Side-chain replacements in a nanobody against a head decoration protein

The starting design was a nanobody of 119 residues, modelled with all three of its CDR loops against a head decoration protein from Desulfovibrionaceae. The structures and binding effects described here were model predictions, and experiments might show something different.

Target sequence: MPLEHKIYDAPELLGELLLFEINPAYSRESVTLKTPATSLPMGTLIVENADGTFQAWTPTDTDVAGILLRDVPASPSNTDAPALRRGALVSTFMLKWPADTAEEKKKAALAALETIGIIAR

Starting nanobody: EVQLVESGGGLVQAGGSLRLSCAASGFTVGDNIMGWYRQAPGKQRVVVASILTEKYIYYPDSVKGRFTISRDNAKNTVYLQMNSLKPEDTAVYYCAKYNYGPGGYHPHWGQGTQVTVSS

In silico complex, binder last:
């Protein structure tokens, strides 16, 4: 069963990240990631660029625009992906941070998420 | 041990106002996601207000601008102020506390309070 070796656990992993949402039509949007240079796992925080595309949040960003709802492979092309944008409760343990992110920066990002209606717990 | 008691429903003419109250016990309303739902005869229960934080409150378009959810943490009470009422607002209104844990998200409901809007 070699094709079944890959685990299709995205719904179970999503249920571990996404604890509550008002409704998917309100809470989620398809976003366009600008040529993601690295793979981005589900739970990665994102920011909106001036051109309306999105990219992974970094500790230098002062704002947050949402959270990725699936793994996104690196690509030389823009990539559409589902993202949580508002009106939800997520597990803090399932969030993915850049390496060596300071706790102060994580706290600031979580506070920014609350301003768009995403509570991390 | 968790209890939600709705009150304030009744009969009101179209264009009128009502304020629903939800007295809570067994938990702190300020520490929890709270909501108001309504169920018209033969229809599914639908959200009309959710308060996730003091700075994030959701209303569907059908009631936005007319309904206001609030809470008084000192009284452990959630309110729904309903203005400019229409006959289509006629329903049983339920207060909800959102719980989460193993097995997903499970609302606790009150027994409901009837709101009837006459034309």
């Amino acid at each position: 069963m070699p094709l079944e070796h890959k685990i299709y656990d995205a719904p179970e992993l999503l249920g571990e990240l996404l604890l509550f949402e008002i409704n998917p039509a309100y809470s989620r949007e398809s976003v366009t990631l600008k040529t993601p240079a690295t793979s981005l796992p589900m739970g990665t925080l994102i920011v909106e660029n001036a051109d309306g595309t999105f990219q992974a949040w970094t500790p230098t960003d002062t704002d947050v625009a949402g959270i990725l709802l699936r793994d996104v492979p690196a690509s030389p092309s823009n990539t559409d992906a589902p993202a949580l944008r508002r009106g939800a409760l997520v597990s803090t343990f399932m969030l993915k941070w850049p390496a060596d992110t300071a706790e102060e920066k994580k706290k600031a990002a979580l506070a920014a998420l609350e301003t768009i209606g995403i509570i991390a717990r | 041990e968790v209890q939600l008691v709705e009150s304030g429903g009744g009969l009101v003419q179209a264009g009128g106002s009502l304020r629903l109250s939800c007295a809570a016990s067994g938990f702190t309303v300020g520490d929890n996601i709270m909501g108001w739902y309504r169920q018209a005869p033969g229809k599914q229960r639908v959200v009309v207000a959710s308060i996730l934080t003091e700075k994030y409150i959701y209303y569907p378009d059908s009631v936005k601008g007319r309904f206001t959810i609030s809470r008084d943490n000192a009284k452990n009470t959630v309110y729904l102020q309903m203005n400019s009422l229409k006959p289509e607002d006629t329903a049983v209104y339920y207060c909800a506390k959102y719980n989460y844990g193993p097995g997903g998200y499970h609302p606790h409901w009150g027994q409901g309070t009837q709101v009837t809007v006459s034309s």

Residues were numbered sequentially along each chain, without an antibody numbering scheme. In the binder's CDR1, I33 rested on target strand residues F20 and I119. In CDR2, L52 lay against target loop residues I22 and G87, T53 against target I119, and Y58 against target I22 and Y26. Binder Y56, also in CDR2, hydrogen-bonded to target Y26 and packed against that residue and G87, I116 and G117. From CDR3, Y98 and Y105 both met target F20, while Y100 lay on target L89 and R121 and hydrogen-bonded to the latter.

With Y56W, predicted binding came out weaker than for the starting design. The replacement removed the hydroxyl of a tyrosine that had hydrogen-bonded to target Y26 and introduced a larger ring. The mutant could not be placed reliably on the target, so there were no new contacts to explain the loss. The starting sequence remained the working design.

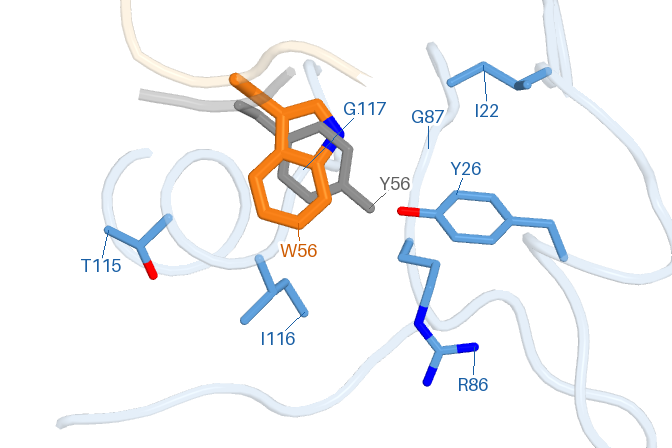
Binder Y56W near target Y26, G87, I116 and G117, with the old side chain gray, the new one orange and the target's residues blue. Throughout, dashed lines are the polar contacts of just the one model drawn; the text follows the consensus of the predictions, so the two can differ.

After Y98V, the binder was predicted to hold the target more tightly than the working design did. The small, branched valine kept the contact with target F20, and elsewhere binder S50 reached target I22 and binder Y100 reached target L19. Shedding bulk in CDR3 may have let the surfaces settle closer together. V98 was carried forward.

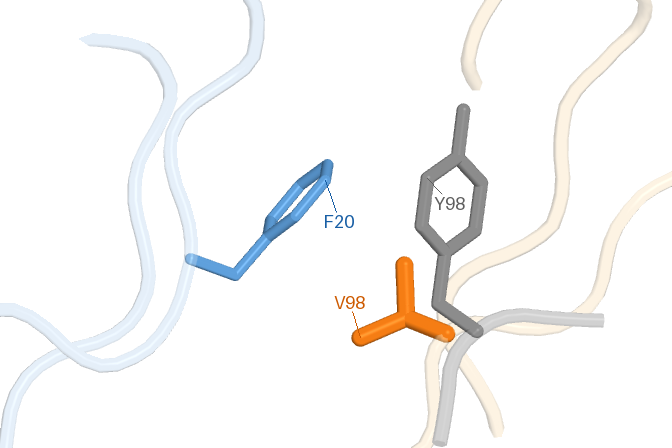
Binder Y98V beside target F20.

L52F gave a better predicted binder. Leucine had touched target I22 and G87, whereas phenylalanine also reached the strand residues F20, A88 and I119. Binder V47, in the framework, picked up target I22, although binder T53 lost its packing against I119. The broad ring probably covered this nonpolar patch more fully, and F52 joined V98 in the working design.

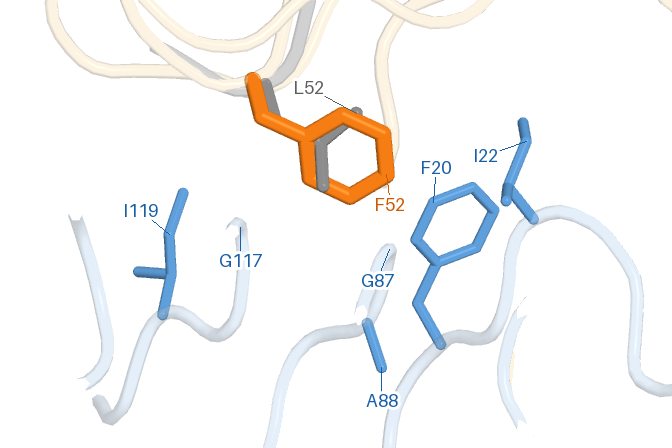
Binder L52F among target F20, I22, G87, A88 and I119.

With Y56I, computed binding came out far weaker than for the working design. Isoleucine still lay against target I116 and G117, but it could not make tyrosine's hydrogen bond to target Y26. Binder F52 also lost target I119, while binder Y58 gained target N23. Nonpolar contact alone seemed a poor substitute for a ring with a polar group, and Y56 stayed.

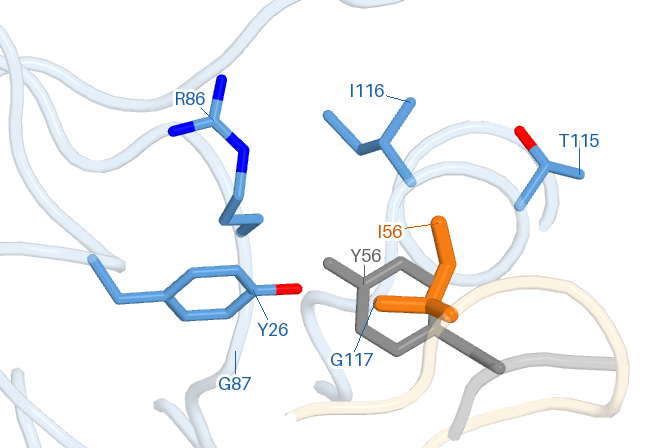
Binder Y56I with target Y26, I116 and G117.

After Y58E, the modelled hold on the target was far looser than the working design's. Tyrosine had covered target I22 and Y26, and the mutant had no dependable bound structure. A charged carboxylate is costly to bury against such side chains, which offered a plausible reason. Y58 was retained.

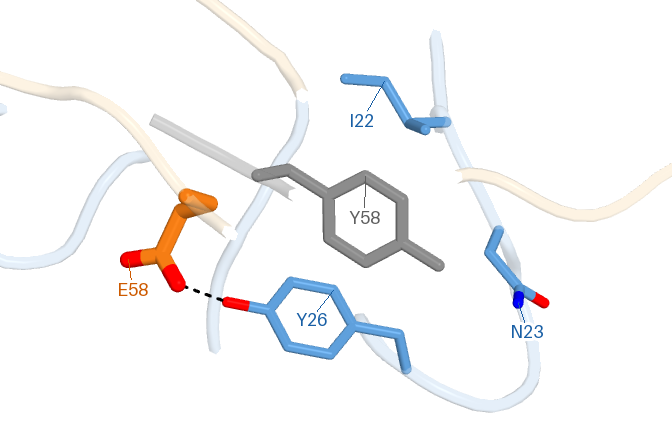
Binder Y58E near target I22, N23 and Y26.

Y56W+Y105S made a far better binder in the prediction. Where binder Y56 had hydrogen-bonded to target Y26 and touched I116 and G117, tryptophan spread across target Y26, R86, G87, I116 and G117 and hydrogen-bonded to the I116 backbone. In CDR3, S105 kept the contact with target F20 and added hydrogen bonding to the backbone of target L19, including a bond between the two main chains. The small serine may have let the loop approach that strand.

Both replacements entered the working design, and neither could take the credit alone. Y56W had lowered predicted binding in the starting sequence, so its value may have depended on S105 or on the earlier V98 and F52.

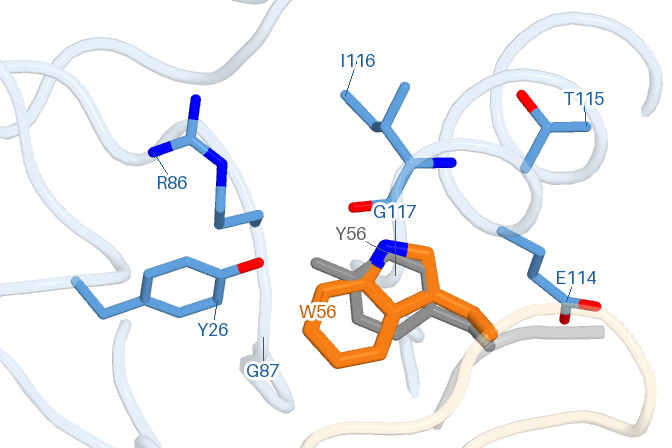
Binder Y56W against target Y26, R86, G87, I116 and G117.

With F52L, predicted binding was far weaker than for the new working design. The restored leucine touched target I22, G87 and I119 but missed F20 and A88. Binder W56 gained target I22, and binder Y58 lost a hydrogen bond it had been making to target N23. This reversal supported the idea that phenylalanine's wider coverage mattered, and F52 was kept.

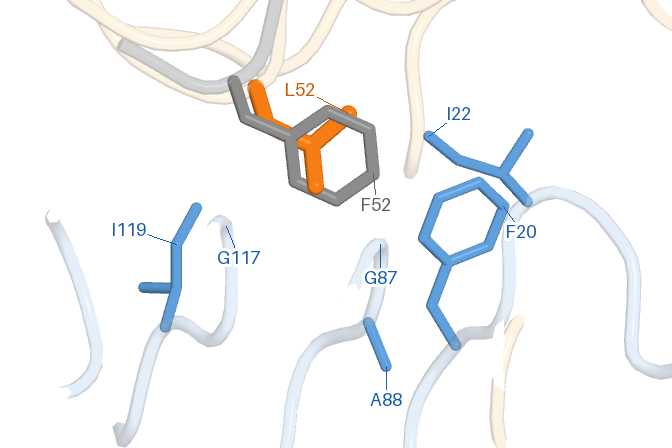
Binder F52L among target F20, I22, G87, A88 and I119.

After D31S+Y100S, the binder was expected to hold on about as tightly as the working design. Binder position 31, in CDR1, only grazed target R121 as either aspartate or serine. Binder Y100 had rested on target L19 and L89, which serine scarcely reached. That packing appeared dispensable, unless the two replacements offset each other. The pair was not adopted.

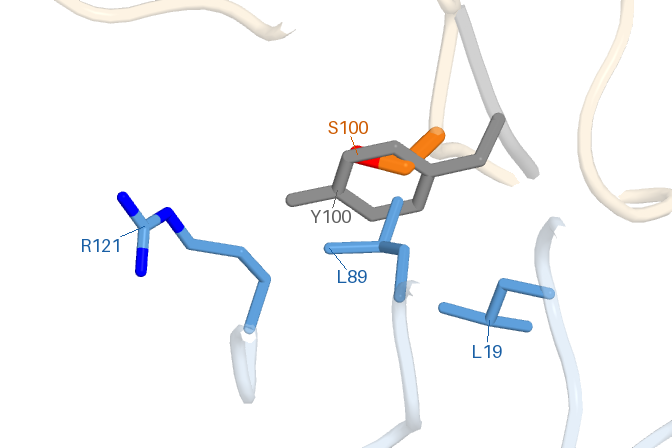
Binder Y100S near target L19, L89 and R121.

I33S produced a far worse predicted binder and was set aside. Isoleucine had bridged target F20, L89 and I119, all hydrophobic strand residues. No trustworthy placement emerged for the mutant, but a short, polar serine would probably have left that surface poorly covered.

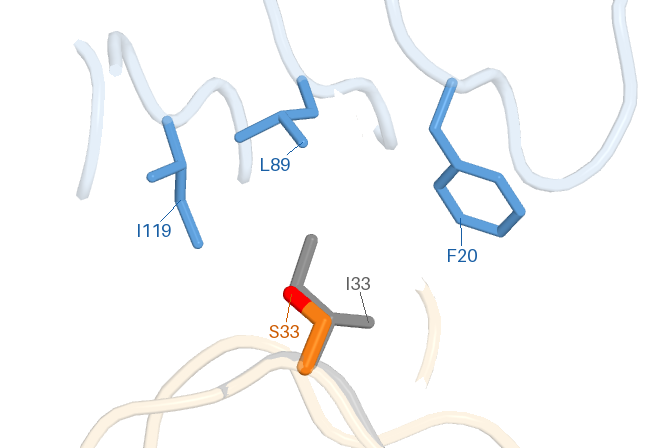
Binder I33S, laid onto the earlier design's pose, with target F20, L89 and I119.

With T53M, modelled binding came out far weaker than for the working design. Threonine by now only brushed target E114 and I119, and the mutant's position on the target was uncertain, so the contacts did not explain the loss. Methionine might have been too long, or threonine might have helped shape CDR2. T53 remained.

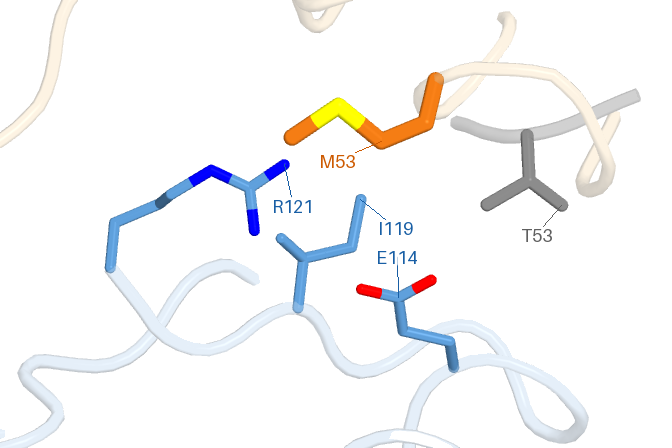
Binder T53M, overlaid on the earlier design's pose, near target E114, I119 and R121.

After W56N, the predicted grip was far looser than that of the working design. Asparagine hydrogen-bonded to the backbone at target T115 and G117 and still touched I116 and G117, but tryptophan's contacts with target Y26, R86 and G87 were gone, as was its bond to I116. The new hydrogen bonds apparently could not make up for the missing ring, and the mutant was dropped.

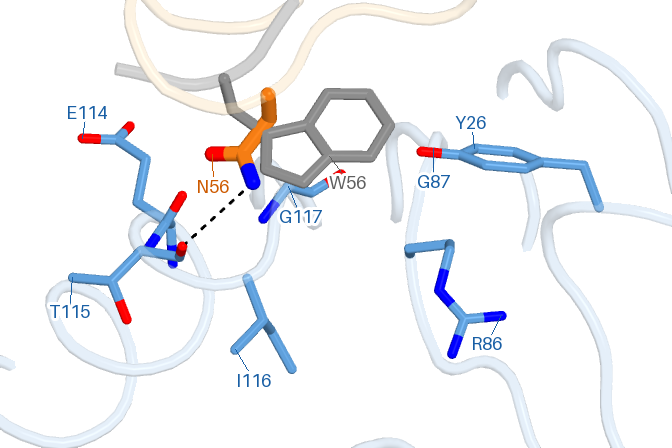
Binder W56N with target Y26, T115, I116 and G117.

W56M was computed to be a far worse binder. Methionine touched target Y26 and G117, giving up R86, G87 and I116 along with the backbone hydrogen bond. A flexible hydrophobic chain seemed unable to stand in for the flat, rigid indole, so the working design was unchanged.

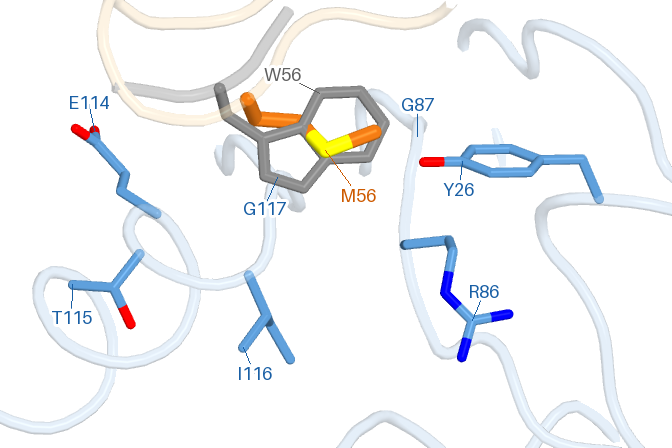
Binder W56M beside target Y26, R86, G87, I116 and G117.

With W56S, predicted binding fell far below that of the working design. Serine made only glancing contact with target Y26, I116 and G117 and lacked tryptophan's bond to the backbone. It was probably too short to span this part of the site, and it was not kept.

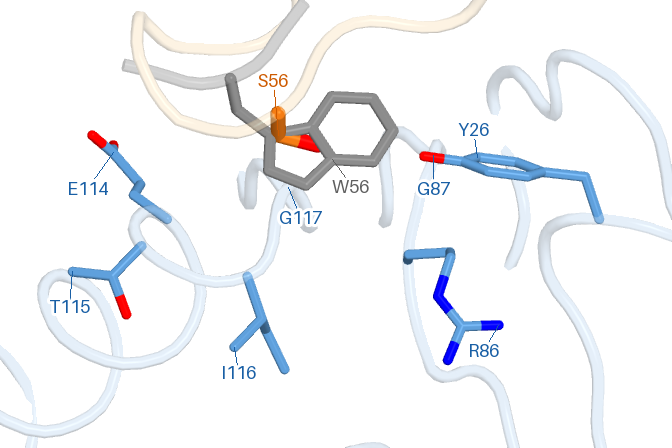
Binder W56S near target Y26, I116 and G117.

After F52I+W56F, the binder held on far more loosely than the working design in the model. Binder I52 kept target I22 and G87 but lost F20, A88 and I119. Binder F56 kept target Y26, R86, I116 and G117 but lost G87 and, having no ring NH, the hydrogen bond. Binder I33 also came away from target L89. Either smaller side chain could have contributed to the loss, and neither was carried forward.

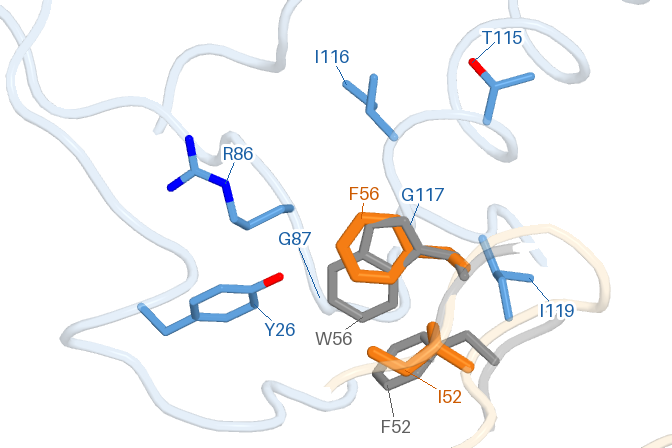
Binder F52I+W56F with target Y26, R86, G87, I116, G117 and I119.

W56Q yielded a far worse predicted binder. Glutamine retained only the packing on target I116 and G117. Although its amide can donate hydrogen bonds, it did not reproduce tryptophan's bond to the target backbone. This suggested that a donor was not enough without the broad ring, and W56 stayed.

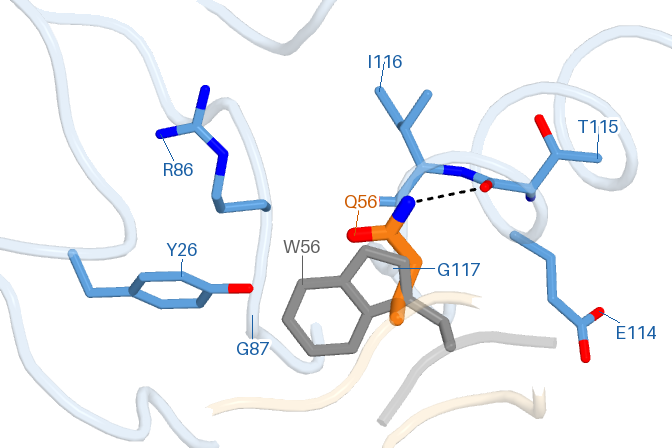
Binder W56Q near target Y26, R86, G87, I116 and G117.

With T53H+Y58E, computed binding came out far weaker than for the working design. Binder T53 had been at the fringe of target E114 and I119, while Y58 had packed against target I22 and Y26 and hydrogen-bonded to N23. The mutant gave no reliable complex and was discarded. Y58E alone had been very damaging in an earlier design and might have sufficed here, leaving histidine's effect unknown.

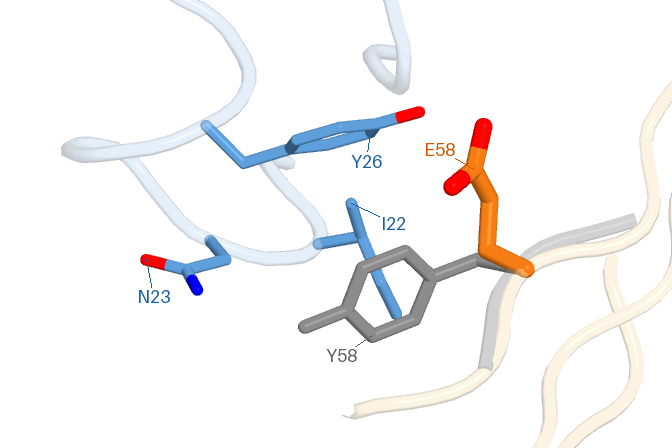
Binder Y58E, laid onto the earlier design's pose, with target I22, N23 and Y26.

After S50W+F52W, the expected hold was far looser than the working design's. Both of these CDR2 positions had touched target I22, and F52 had also covered target F20, G87, A88 and I119. Two tryptophans may have overcrowded that space, but without a credible bound structure or separate mutants the cause stayed unresolved. The pair was left out.

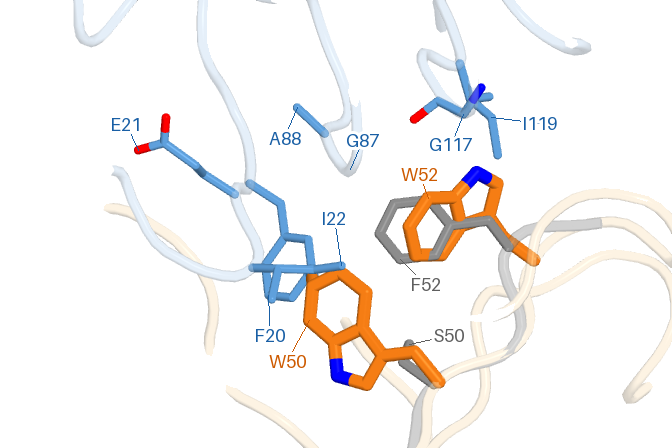
Binder S50W+F52W among target F20, I22, G87, A88 and I119.

The best design overall was Y98V+L52F+Y56W+Y105S. It was predicted to bind far better than the starting nanobody, and its interface was modelled with confidence.

Final nanobody: EVQLVESGGGLVQAGGSLRLSCAASGFTVGDNIMGWYRQAPGKQRVVVASIFTEKWIYYPDSVKGRFTISRDNAKNTVYLQMNSLKPEDTAVYYCAKVNYGPGGSHPHWGQGTQVTVSS

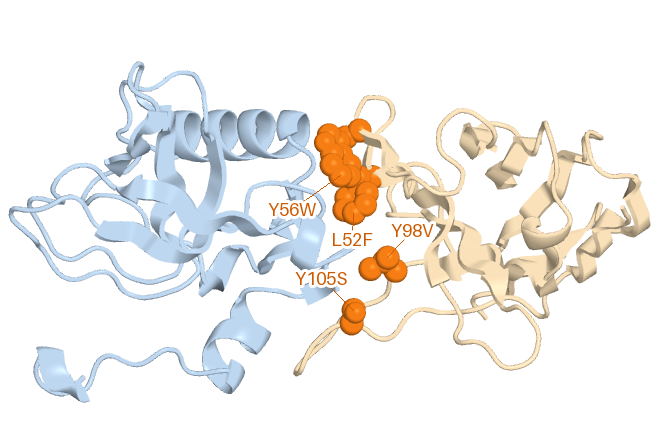
The whole final complex, with the target pale blue, the binder pale orange and the side chains that differ from the start as orange spheres.

The predictions favored a binder that closely covered the target's hydrophobic surface around F20, I22, L89 and I119. On the binder, this meant a branched hydrophobic isoleucine at 33, phenylalanine rather than leucine at 52, and tyrosine at 58 to lie on target I22 and Y26. In the final setting, binder position 56 favored tryptophan, which combined broad packing with a hydrogen bond to the backbone of target I116. Smaller side chains suited CDR3 near target F20: valine at 98 and, tested only together with W56, serine at 105 against the backbone of target L19. Binder positions 31 and 100 appeared more tolerant.

The predictions disfavored small, polar or aliphatic substitutes at binder position 56, serine at 33, glutamate at 58, and added bulk in the form of methionine at 53 or paired tryptophans at 50 and 52. They favored nonpolar side chains sized to each patch, supported by hydrogen bonds to the target's backbone.